Engineer: The target is [ribosomal protein bS18]-alanine N-acetyltransferase from Lactobacillales.

Target sequence: MIVTKENYEPLELAGKLYEVAEKSYLHGSPWNQKQFQEDLVNPYSQYLIWLEETKIIGFIAFHQIFDEIEVMHVVVLPAYQGGKIGYALFLQLNQQAKKAEIRQIFLEVRQSNKVARHLYEKSGFEVIGERENYYQNPVEKAILMVKKR

Starting minibinder: NEAERKLAPFIEPIAGRARFVDPGSGKTDEEAFVIVAVKWLKEALAEEGLSDEEIEAIAKENYEKWLELQAAQ

The two are predicted to dock like this:
């Protein structure tokens, strides 16, 4: 089932999200636990969290400001990677975006992350640009993508 | 002032959104930031009756605050 950050105390949730992200990103979590904690208390930050019982299996973290969304994280535990959970989370995001009359959804992704790029393209995102040397450890190009309505 | 207070929570998100302003166009970081800040200030301050020039000045002041935040890290 999908829940939101309002189901949790921010400090508790920050720890859980960090552990999931640390296990799921190829190069470890881009945010440390404090960064998750700081984001969770922002009024524009929203989270769609996939639960199996009490265990967080994956999540989308995003910022919704006026008629735009920026996706900050798309995370699924390695044992559950293979397509359906990530796609289901994006379907939920798209339904919420439609109801909120969101005009554009933005994200960036490592050039080498073909699985995520395929998910985003299937979800209606298009490439609009690149940023050289954007990612670190290792240094890598970012692909900038947008979904317009 | 009131405009600065309303915009302060958005300084970091503005900088994030600025990354997507005409990628590859040669725009400076300041130019991209100001474009986003002006857009969101017009939404946030619509009832204040500010001129375009006043809004742009506020956006540029907030870019300087963004630079200060980055230097403090």
């Amino acid at each position: 089932m999908i829940v939101t950050k309002e189901n949790y105390e921010p400090l508790e949730l920050a720890g859980k999200l960090y552990e999931v992200a640390e296990k799921s990103y190829l190069h470890g979590s881009p945010w440390n636990q404090k960064q998750f904690q700081e984001d969770l208390v922002n009024p524009y930050s929203q989270y769609l969290i996939w639960l199996e019982e009490t265990k967080i299996i994956g999540f989308i973290a995003f910022h919704q400001i006026f008629d735009e969304i920026e996706v900050m994280h798309v995370v699924v535990l390695p044992a559950y990677q293979g397509g359906k959970i990530g796609y289901a989370l994006f379907l939920q995001l798209n339904q919420q975006a439609k109801k909120a009359e969101i005009r554009q959804i933005f994200l960036e992704v490592r050039q080498s992350n073909k699985v995520a790029r395929h998910l985003y393209e299937k979800s209606g995102f298009e490439v609009i640009g690149e940023r050289e040397n954007y990612y670190q450890n290792p240094v890598e190009k970012a692909i900038l993508m947008v979904k317009k309505r | 002032n009131e405009a600065e207070r309303k915009l302060a929570p958005f300084i970091e998100p503005i900088a994030g959104r600025a990354r997507f302003v005409d990628p590859g166009s040669g725009k400076t970081d300041e130019e991209a930031f100001v474009i986003v800040a002006v857009k969101w200030l017009k939404e946030a301050l619509a009832e204040e009756g500010l001129s375009d020039e006043e809004i742009e000045a506020i956006a540029k002041e907030n870019y300087e605050k963004w630079l200060e935040l980055q230097a403090a890290q």

Analyst: All structures and binding outcomes here are computed predictions, not laboratory measurements.

Engineer: Real talk, is E43K with N62L bad news for binding?

Analyst: No, good news: predicted binding rises. In binder helix 2, Lys43 keeps the glutamate's contact with target Phe66 and adds a salt bridge to target Asp67, taking over from binder Lys39. A positive charge plausibly suits that acidic loop better. Position 62, in helix 3, has no lasting target contact before or after, but neither replacement is isolated. Both enter the running best.

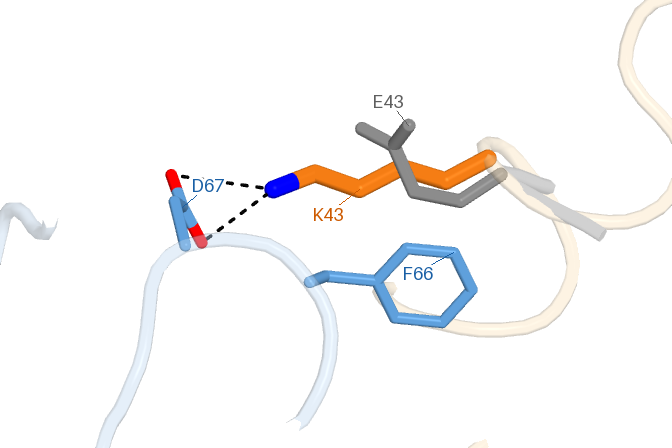
E43K beside target Phe66 and Asp67, with the old side chain gray, the new one orange and target residues blue. Each close-up shows one of several predicted models, with close polar atoms joined by dashes; some don't hold up in repeat predictions, and the text doesn't count them.

Engineer: If you tried R17V with A44I, what outcome would you anticipate?

Analyst: A decline in predicted binding, so neither is kept. In binder helix 1, Val17 still touches target Phe106 but loses the arginine's salt bridge and packing with target Glu68. In helix 2, Ile44 leans on target Phe66, which alanine only grazes. The loss at Glu68 may outweigh that gain, though either replacement could be responsible.

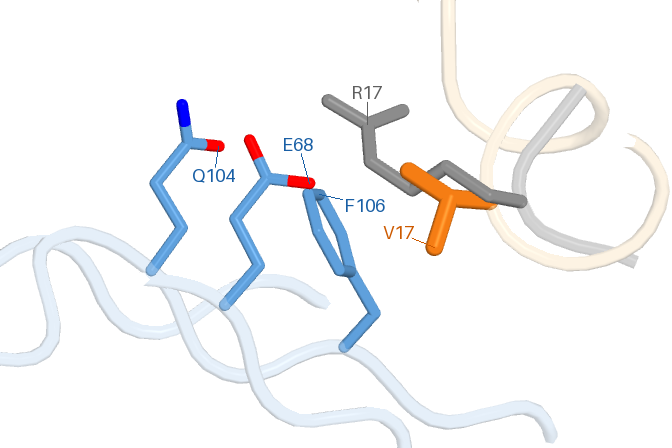
R17V with target Glu68, Gln104 and Phe106.

Engineer: Is P9L with G16R something I'd regret ordering?

Analyst: No, it is predicted to improve binding, and this variant becomes the running best. Both sit in binder helix 1. Leu9, like the proline, only brushes target Tyr44. Glycine hardly reaches target Glu70, whereas Arg16 forms a salt bridge with it and rests against target Met72. Filling that space may help, as may removing two residues that are poor at forming helices, but the credit belongs to the pair.

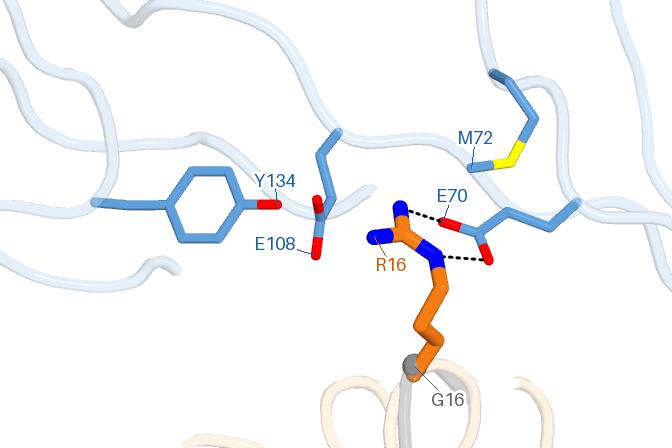
G16R with target Glu70, Met72, Glu108 and Tyr134.

Engineer: Does F20L weaken or strengthen the binder's grip?

Analyst: It greatly weakens the predicted grip, so binder Phe20 stays. From helix 1, its ring covers target Phe106, Leu107, Ile128 and Leu144, of which leucine reaches only Phe106 and Leu144. Binder Arg19 also loses its salt bridges to target Glu70 and Glu108, and binder Pro23 leaves target Ile128. The ring seems both to fill this hydrophobic patch on the target's strands and to position its neighbours.

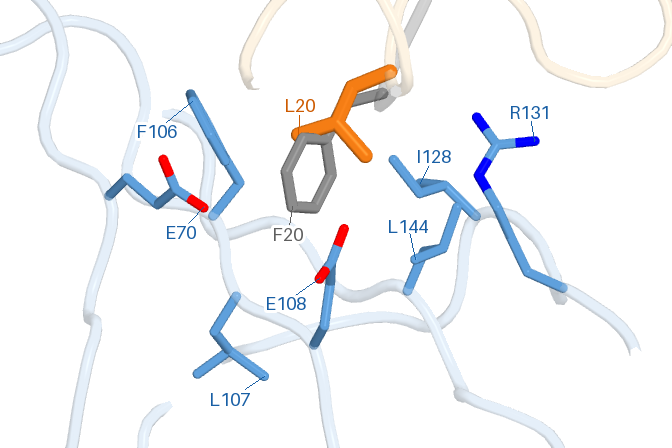
F20L with target Phe106, Leu107, Ile128 and Leu144.

Engineer: What is your verdict on K43G: a help, a hindrance, or neither?

Analyst: A hindrance to predicted binding, and binder Lys43 remains. Glycine in helix 2 gives up both the packing against target Phe66 and the salt bridge to target Asp67, while binder Arg19 loses its bridge to target Glu70. The missing side chain is the likely cause, though glycine may also loosen the helix.

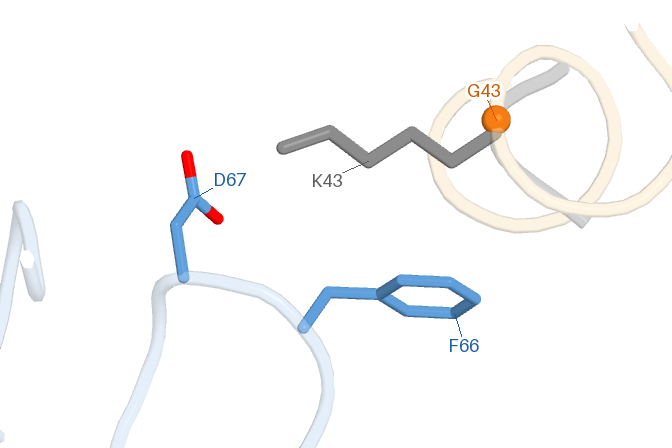
K43G with target Phe66 and Asp67.

Engineer: True or false: R17K with R19V strengthens binding.

Analyst: False; modelled binding gets much weaker, and both are dropped. In binder helix 1, Lys17 keeps the bridge to target Glu68 and contact with target Phe106, but no longer packs against Glu68. Val19 touches target Arg131 and Leu144, yet lacks the arginine's bridges to target Glu70 and Glu108 and its hydrogen bond to target Tyr134. Those polar losses look costly, but this variant cannot apportion blame.

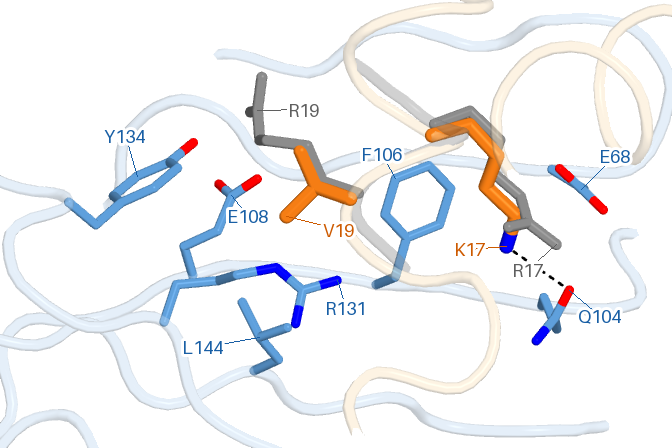
R19V and R17K with target Glu68, Phe106, Glu108, Arg131 and Tyr134.

Engineer: Is R16Y with W40V bad news for binding?

Analyst: Yes, predicted binding suffers badly, so the running best stands. In binder helix 1, Tyr16 lies against target Glu70, Met72 and Glu108 and hydrogen-bonds to the backbone of target Val71, but Glu70 loses its bridges to binder positions 16 and 19. In helix 2, Val40 touches target Ile65 and Phe66 as tryptophan does, with much less surface to offer. Either change could contribute.

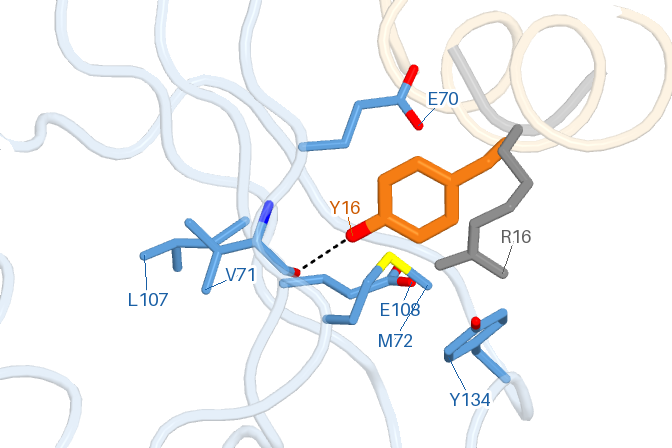
R16Y with target Glu70, Val71, Met72 and Glu108.

Engineer: What would you anticipate from P23M with W40V?

Analyst: A decline in computed binding; neither carries forward. Pro23, in a binder loop, nestles against target Ile128, Gly129 and Leu144, whereas methionine merely skims target Arg131. Binder Val40 again keeps contact with target Ile65 and Phe66. Compact, rigid proline may fit this spot better, but its effect is mixed with the loss of tryptophan.

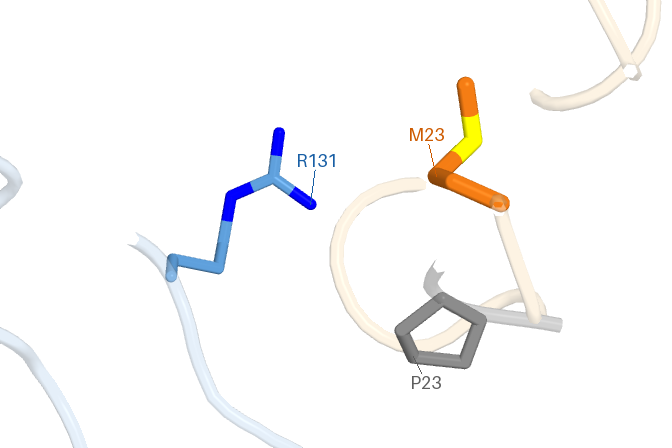
P23M near target Arg131, with the old binder laid onto the new pose.

Engineer: Would I regret ordering R19F?

Analyst: Probably; predicted binding gets worse, so binder Arg19 stays in helix 1. Phenylalanine preserves the packing against target Arg131 and Tyr134, but cannot hydrogen-bond to that tyrosine or form salt bridges with target Glu70 and Glu108. This suggests that the polar contacts are worth having, even at the price of a positive charge near Arg131.

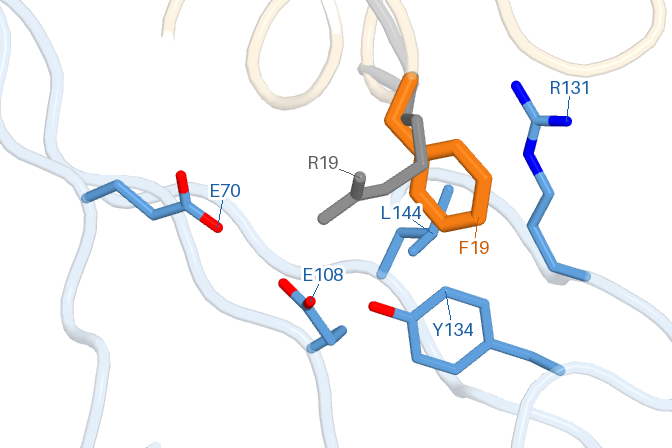
R19F with target Glu70, Glu108, Arg131 and Tyr134.

Engineer: Does W40V with A44V weaken or strengthen the grip?

Analyst: It weakens the modelled grip, and both are set aside. In binder helix 2, Val40 loses target Ile65 and scarcely meets target Phe66, while Val44 makes fuller contact with Phe66 than alanine does. Extra bulk a turn away apparently cannot stand in for the broad tryptophan ring, although the two replacements are not separated.

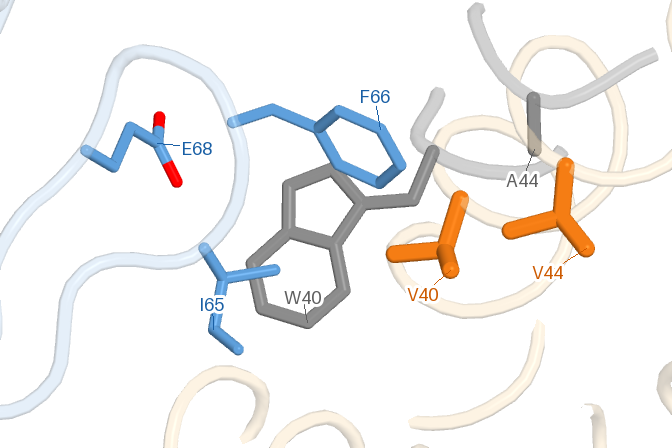
W40V and A44V with target Ile65, Phe66 and Glu68.

Engineer: Your verdict on R17D: help, hindrance, or neither?

Analyst: A severe hindrance in the prediction, so binder Arg17 is retained. From helix 1, arginine pairs with target Glu68 and lies against target Phe106. The aspartate variant has no reliable placement, so its contacts cannot be read. Repulsion from target Glu68 and Glu70 is a reasonable guess.

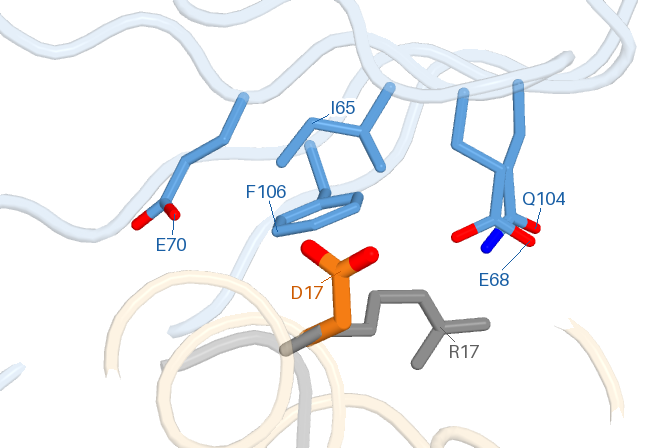
R17D with target Glu68, Glu70 and Phe106.

Engineer: True or false: R16Y alone strengthens binding.

Analyst: False; predicted binding gets weaker, and the running best is unchanged. Binder Tyr16 keeps target Met72 and adds target His63, but forfeits the bridge to target Glu70. Binder Arg17 also stops packing against target Glu68, so the stiff ring may fit awkwardly. The decline is milder than with W40V included, suggesting that losing tryptophan carries its own cost.

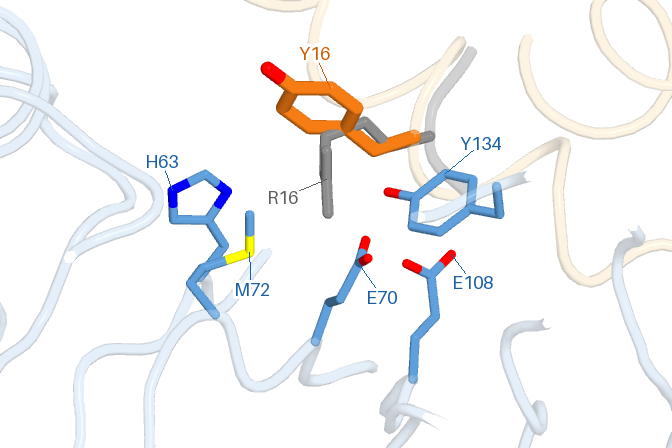
R16Y with target His63, Glu70 and Met72.

Engineer: Real talk, is R16L bad news?

Analyst: No, it's neutral news: expected binding is about the same, and binder Arg16 stays. Leucine only grazes target His63, Glu70 and Met72, while binder Phe20 gains contact with Glu70. The salt bridge from position 16 therefore looks dispensable, and tyrosine's trouble is more likely its shape than its lack of charge.

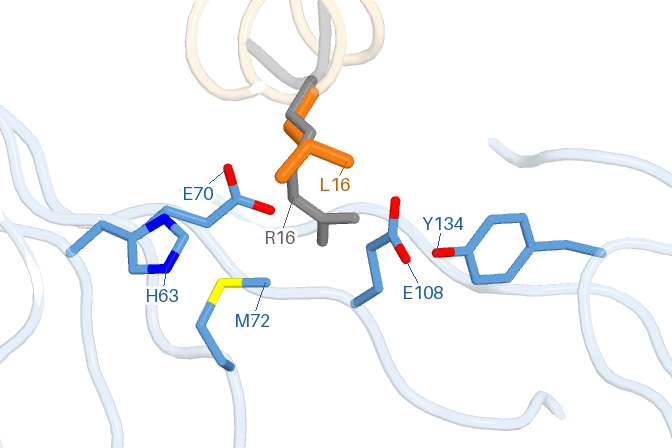
R16L with target His63, Glu70 and Met72.

Engineer: If you tried R17K by itself, what would you anticipate?

Analyst: A steep decline in predicted binding, so it is not kept. Binder Lys17 still bridges to target Glu68, touches target Phe106 and even adds a hydrogen bond to target Gln104. Packing against Glu68 disappears, as does the bridge from binder Arg19 to target Glu70. These changes hardly explain so large a drop, but charge alone seems insufficient here. R17K could also account for much of the decline when paired with R19V.

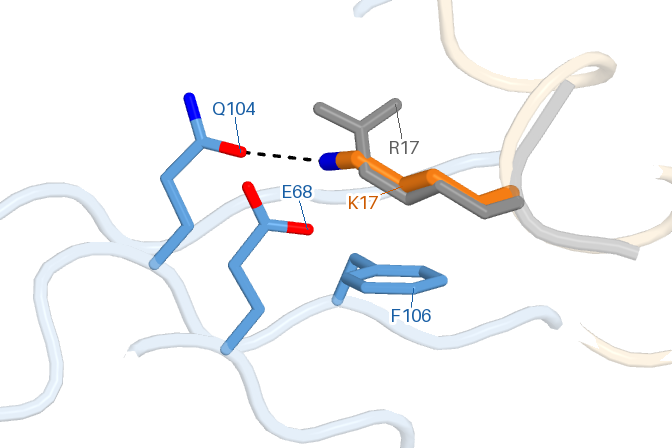
R17K with target Glu68, Gln104 and Phe106.

Engineer: Is R19S with F20W an order I'd regret?

Analyst: Probably; computed binding gets far worse, and neither is adopted. In binder helix 1, Ser19 loses the arginine's links to target Glu70, Glu108 and Tyr134. Trp20 keeps target Phe106 and Leu144, but trades target Leu107 and Ile128 for those two glutamates. Binder Pro23 also leaves target Ile128 and Gly129. The larger ring may push the loop away, though serine's losses could matter as much.

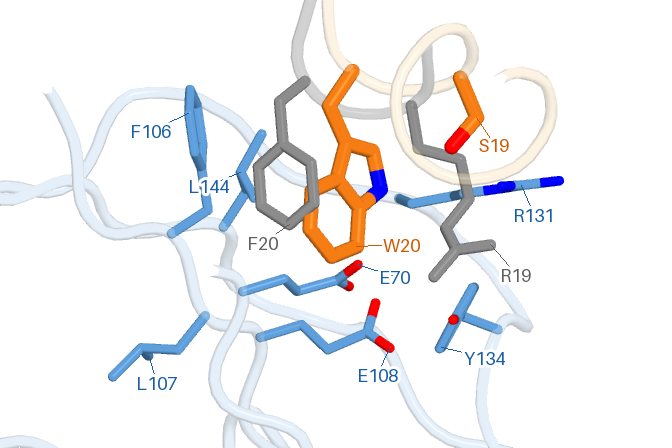
F20W and R19S with target Glu70, Phe106, Glu108, Arg131 and Leu144.

Engineer: Does R17F with F20R weaken or strengthen the grip?

Analyst: It sharply weakens the predicted grip, leaving the running best in place. In binder helix 1, Phe17 loses the salt bridge but spreads across target Glu68, Ile69, Glu70 and Phe106. Arg20 bridges to target Glu70 and Glu108 while abandoning target Leu107, Ile128 and Leu144. New charge pairs may be poor compensation for uncovering that hydrophobic patch, though neither replacement is isolated.

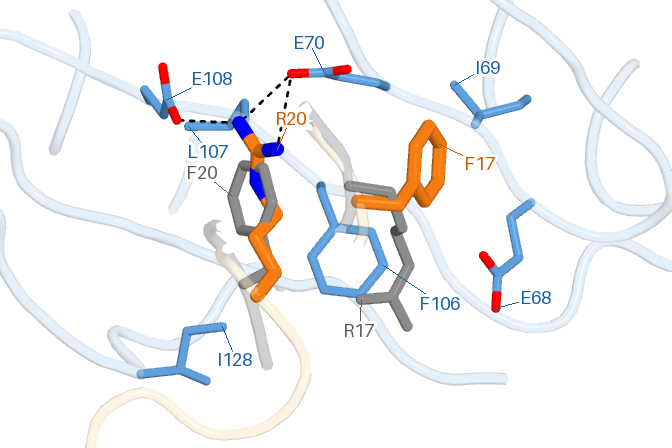
F20R and R17F with target Glu68, Ile69, Glu70, Phe106 and Glu108.

Engineer: Is R16M with R17F a help, a hindrance, or neither?

Analyst: Neither, really: predicted binding is about level, so both arginines stay in binder helix 1. Met16 only brushes target Glu70, and both positions lose their salt bridges. However, Phe17 again covers target Glu68, Ile69, Glu70 and Phe106, and binder Trp40 gains a hydrogen bond to Glu68. Position 17 may want a large, flat group, which arginine and phenylalanine have and lysine, valine and aspartate lack. This also points toward F20R as the previous variant's main problem.

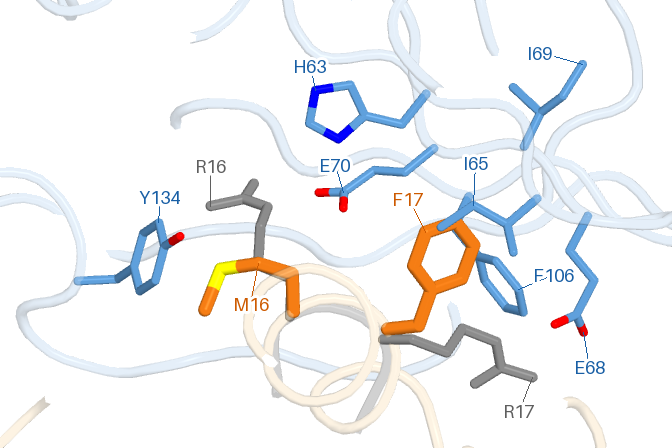
R17F and R16M with target Glu68, Ile69, Glu70 and Phe106.

Engineer: True or false: P13E strengthens binding.

Analyst: True, predicted binding improves, and this becomes the running best. In binder helix 1, Glu13 keeps proline's contacts with target Tyr44 and Ile65 and adds packing and a hydrogen bond with target His63. Binder Arg5 gains a hydrogen bond to the backbone of target Val41, and binder Trp40 replaces binder Arg17 in packing against target Glu68. Both the longer polar side chain and a more regular helix may contribute.

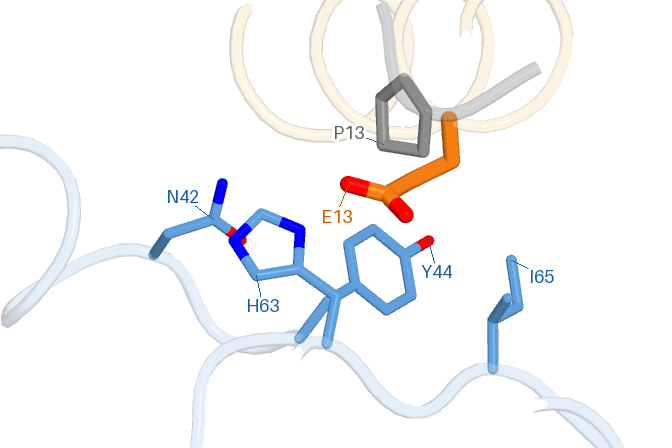
P13E with target Asn42, Tyr44, His63 and Ile65.

Engineer: Which design is best overall?

Analyst: The one carrying P9L, P13E, G16R, E43K and N62L, which is predicted to bind far better than the start, with a confidently modelled interface.

Its sequence: NEAERKLALFIEEIARRARFVDPGSGKTDEEAFVIVAVKWLKKALAEEGLSDEEIEAIAKELYEKWLELQAAQ

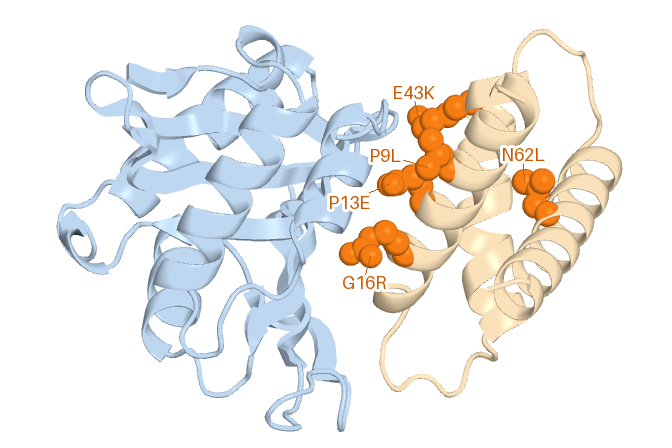
The final complex, with the target pale blue, the binder pale orange and side chains that differ from the start as orange spheres.

Engineer: What does this target want from a binder?

Analyst: The predictions favor covering two hydrophobic patches and pairing with the acidic residues around them. Binder Phe20 and Pro23 cover the region of target Phe106, Ile128 and Leu144, while binder Phe10 and Trp40 cover that of target Ile65 and Phe66. Binder Arg19 pairs with target Glu70 and Glu108, and binder Lys43 with target Asp67. Binder position 17 seems to need a large, flat group, with arginine serving well, and glutamate at 13 suits target His63. Binder position 16 is more forgiving, accepting arginine, leucine or, alongside Phe17, methionine.

In the binder, the predictions disfavor leucine at 20, lysine or aspartate at 17, phenylalanine at 19, tyrosine at 16 and glycine at 43. Paired replacements also caution against tryptophan or arginine at 20, methionine at 23, and small side chains at 19 or 40.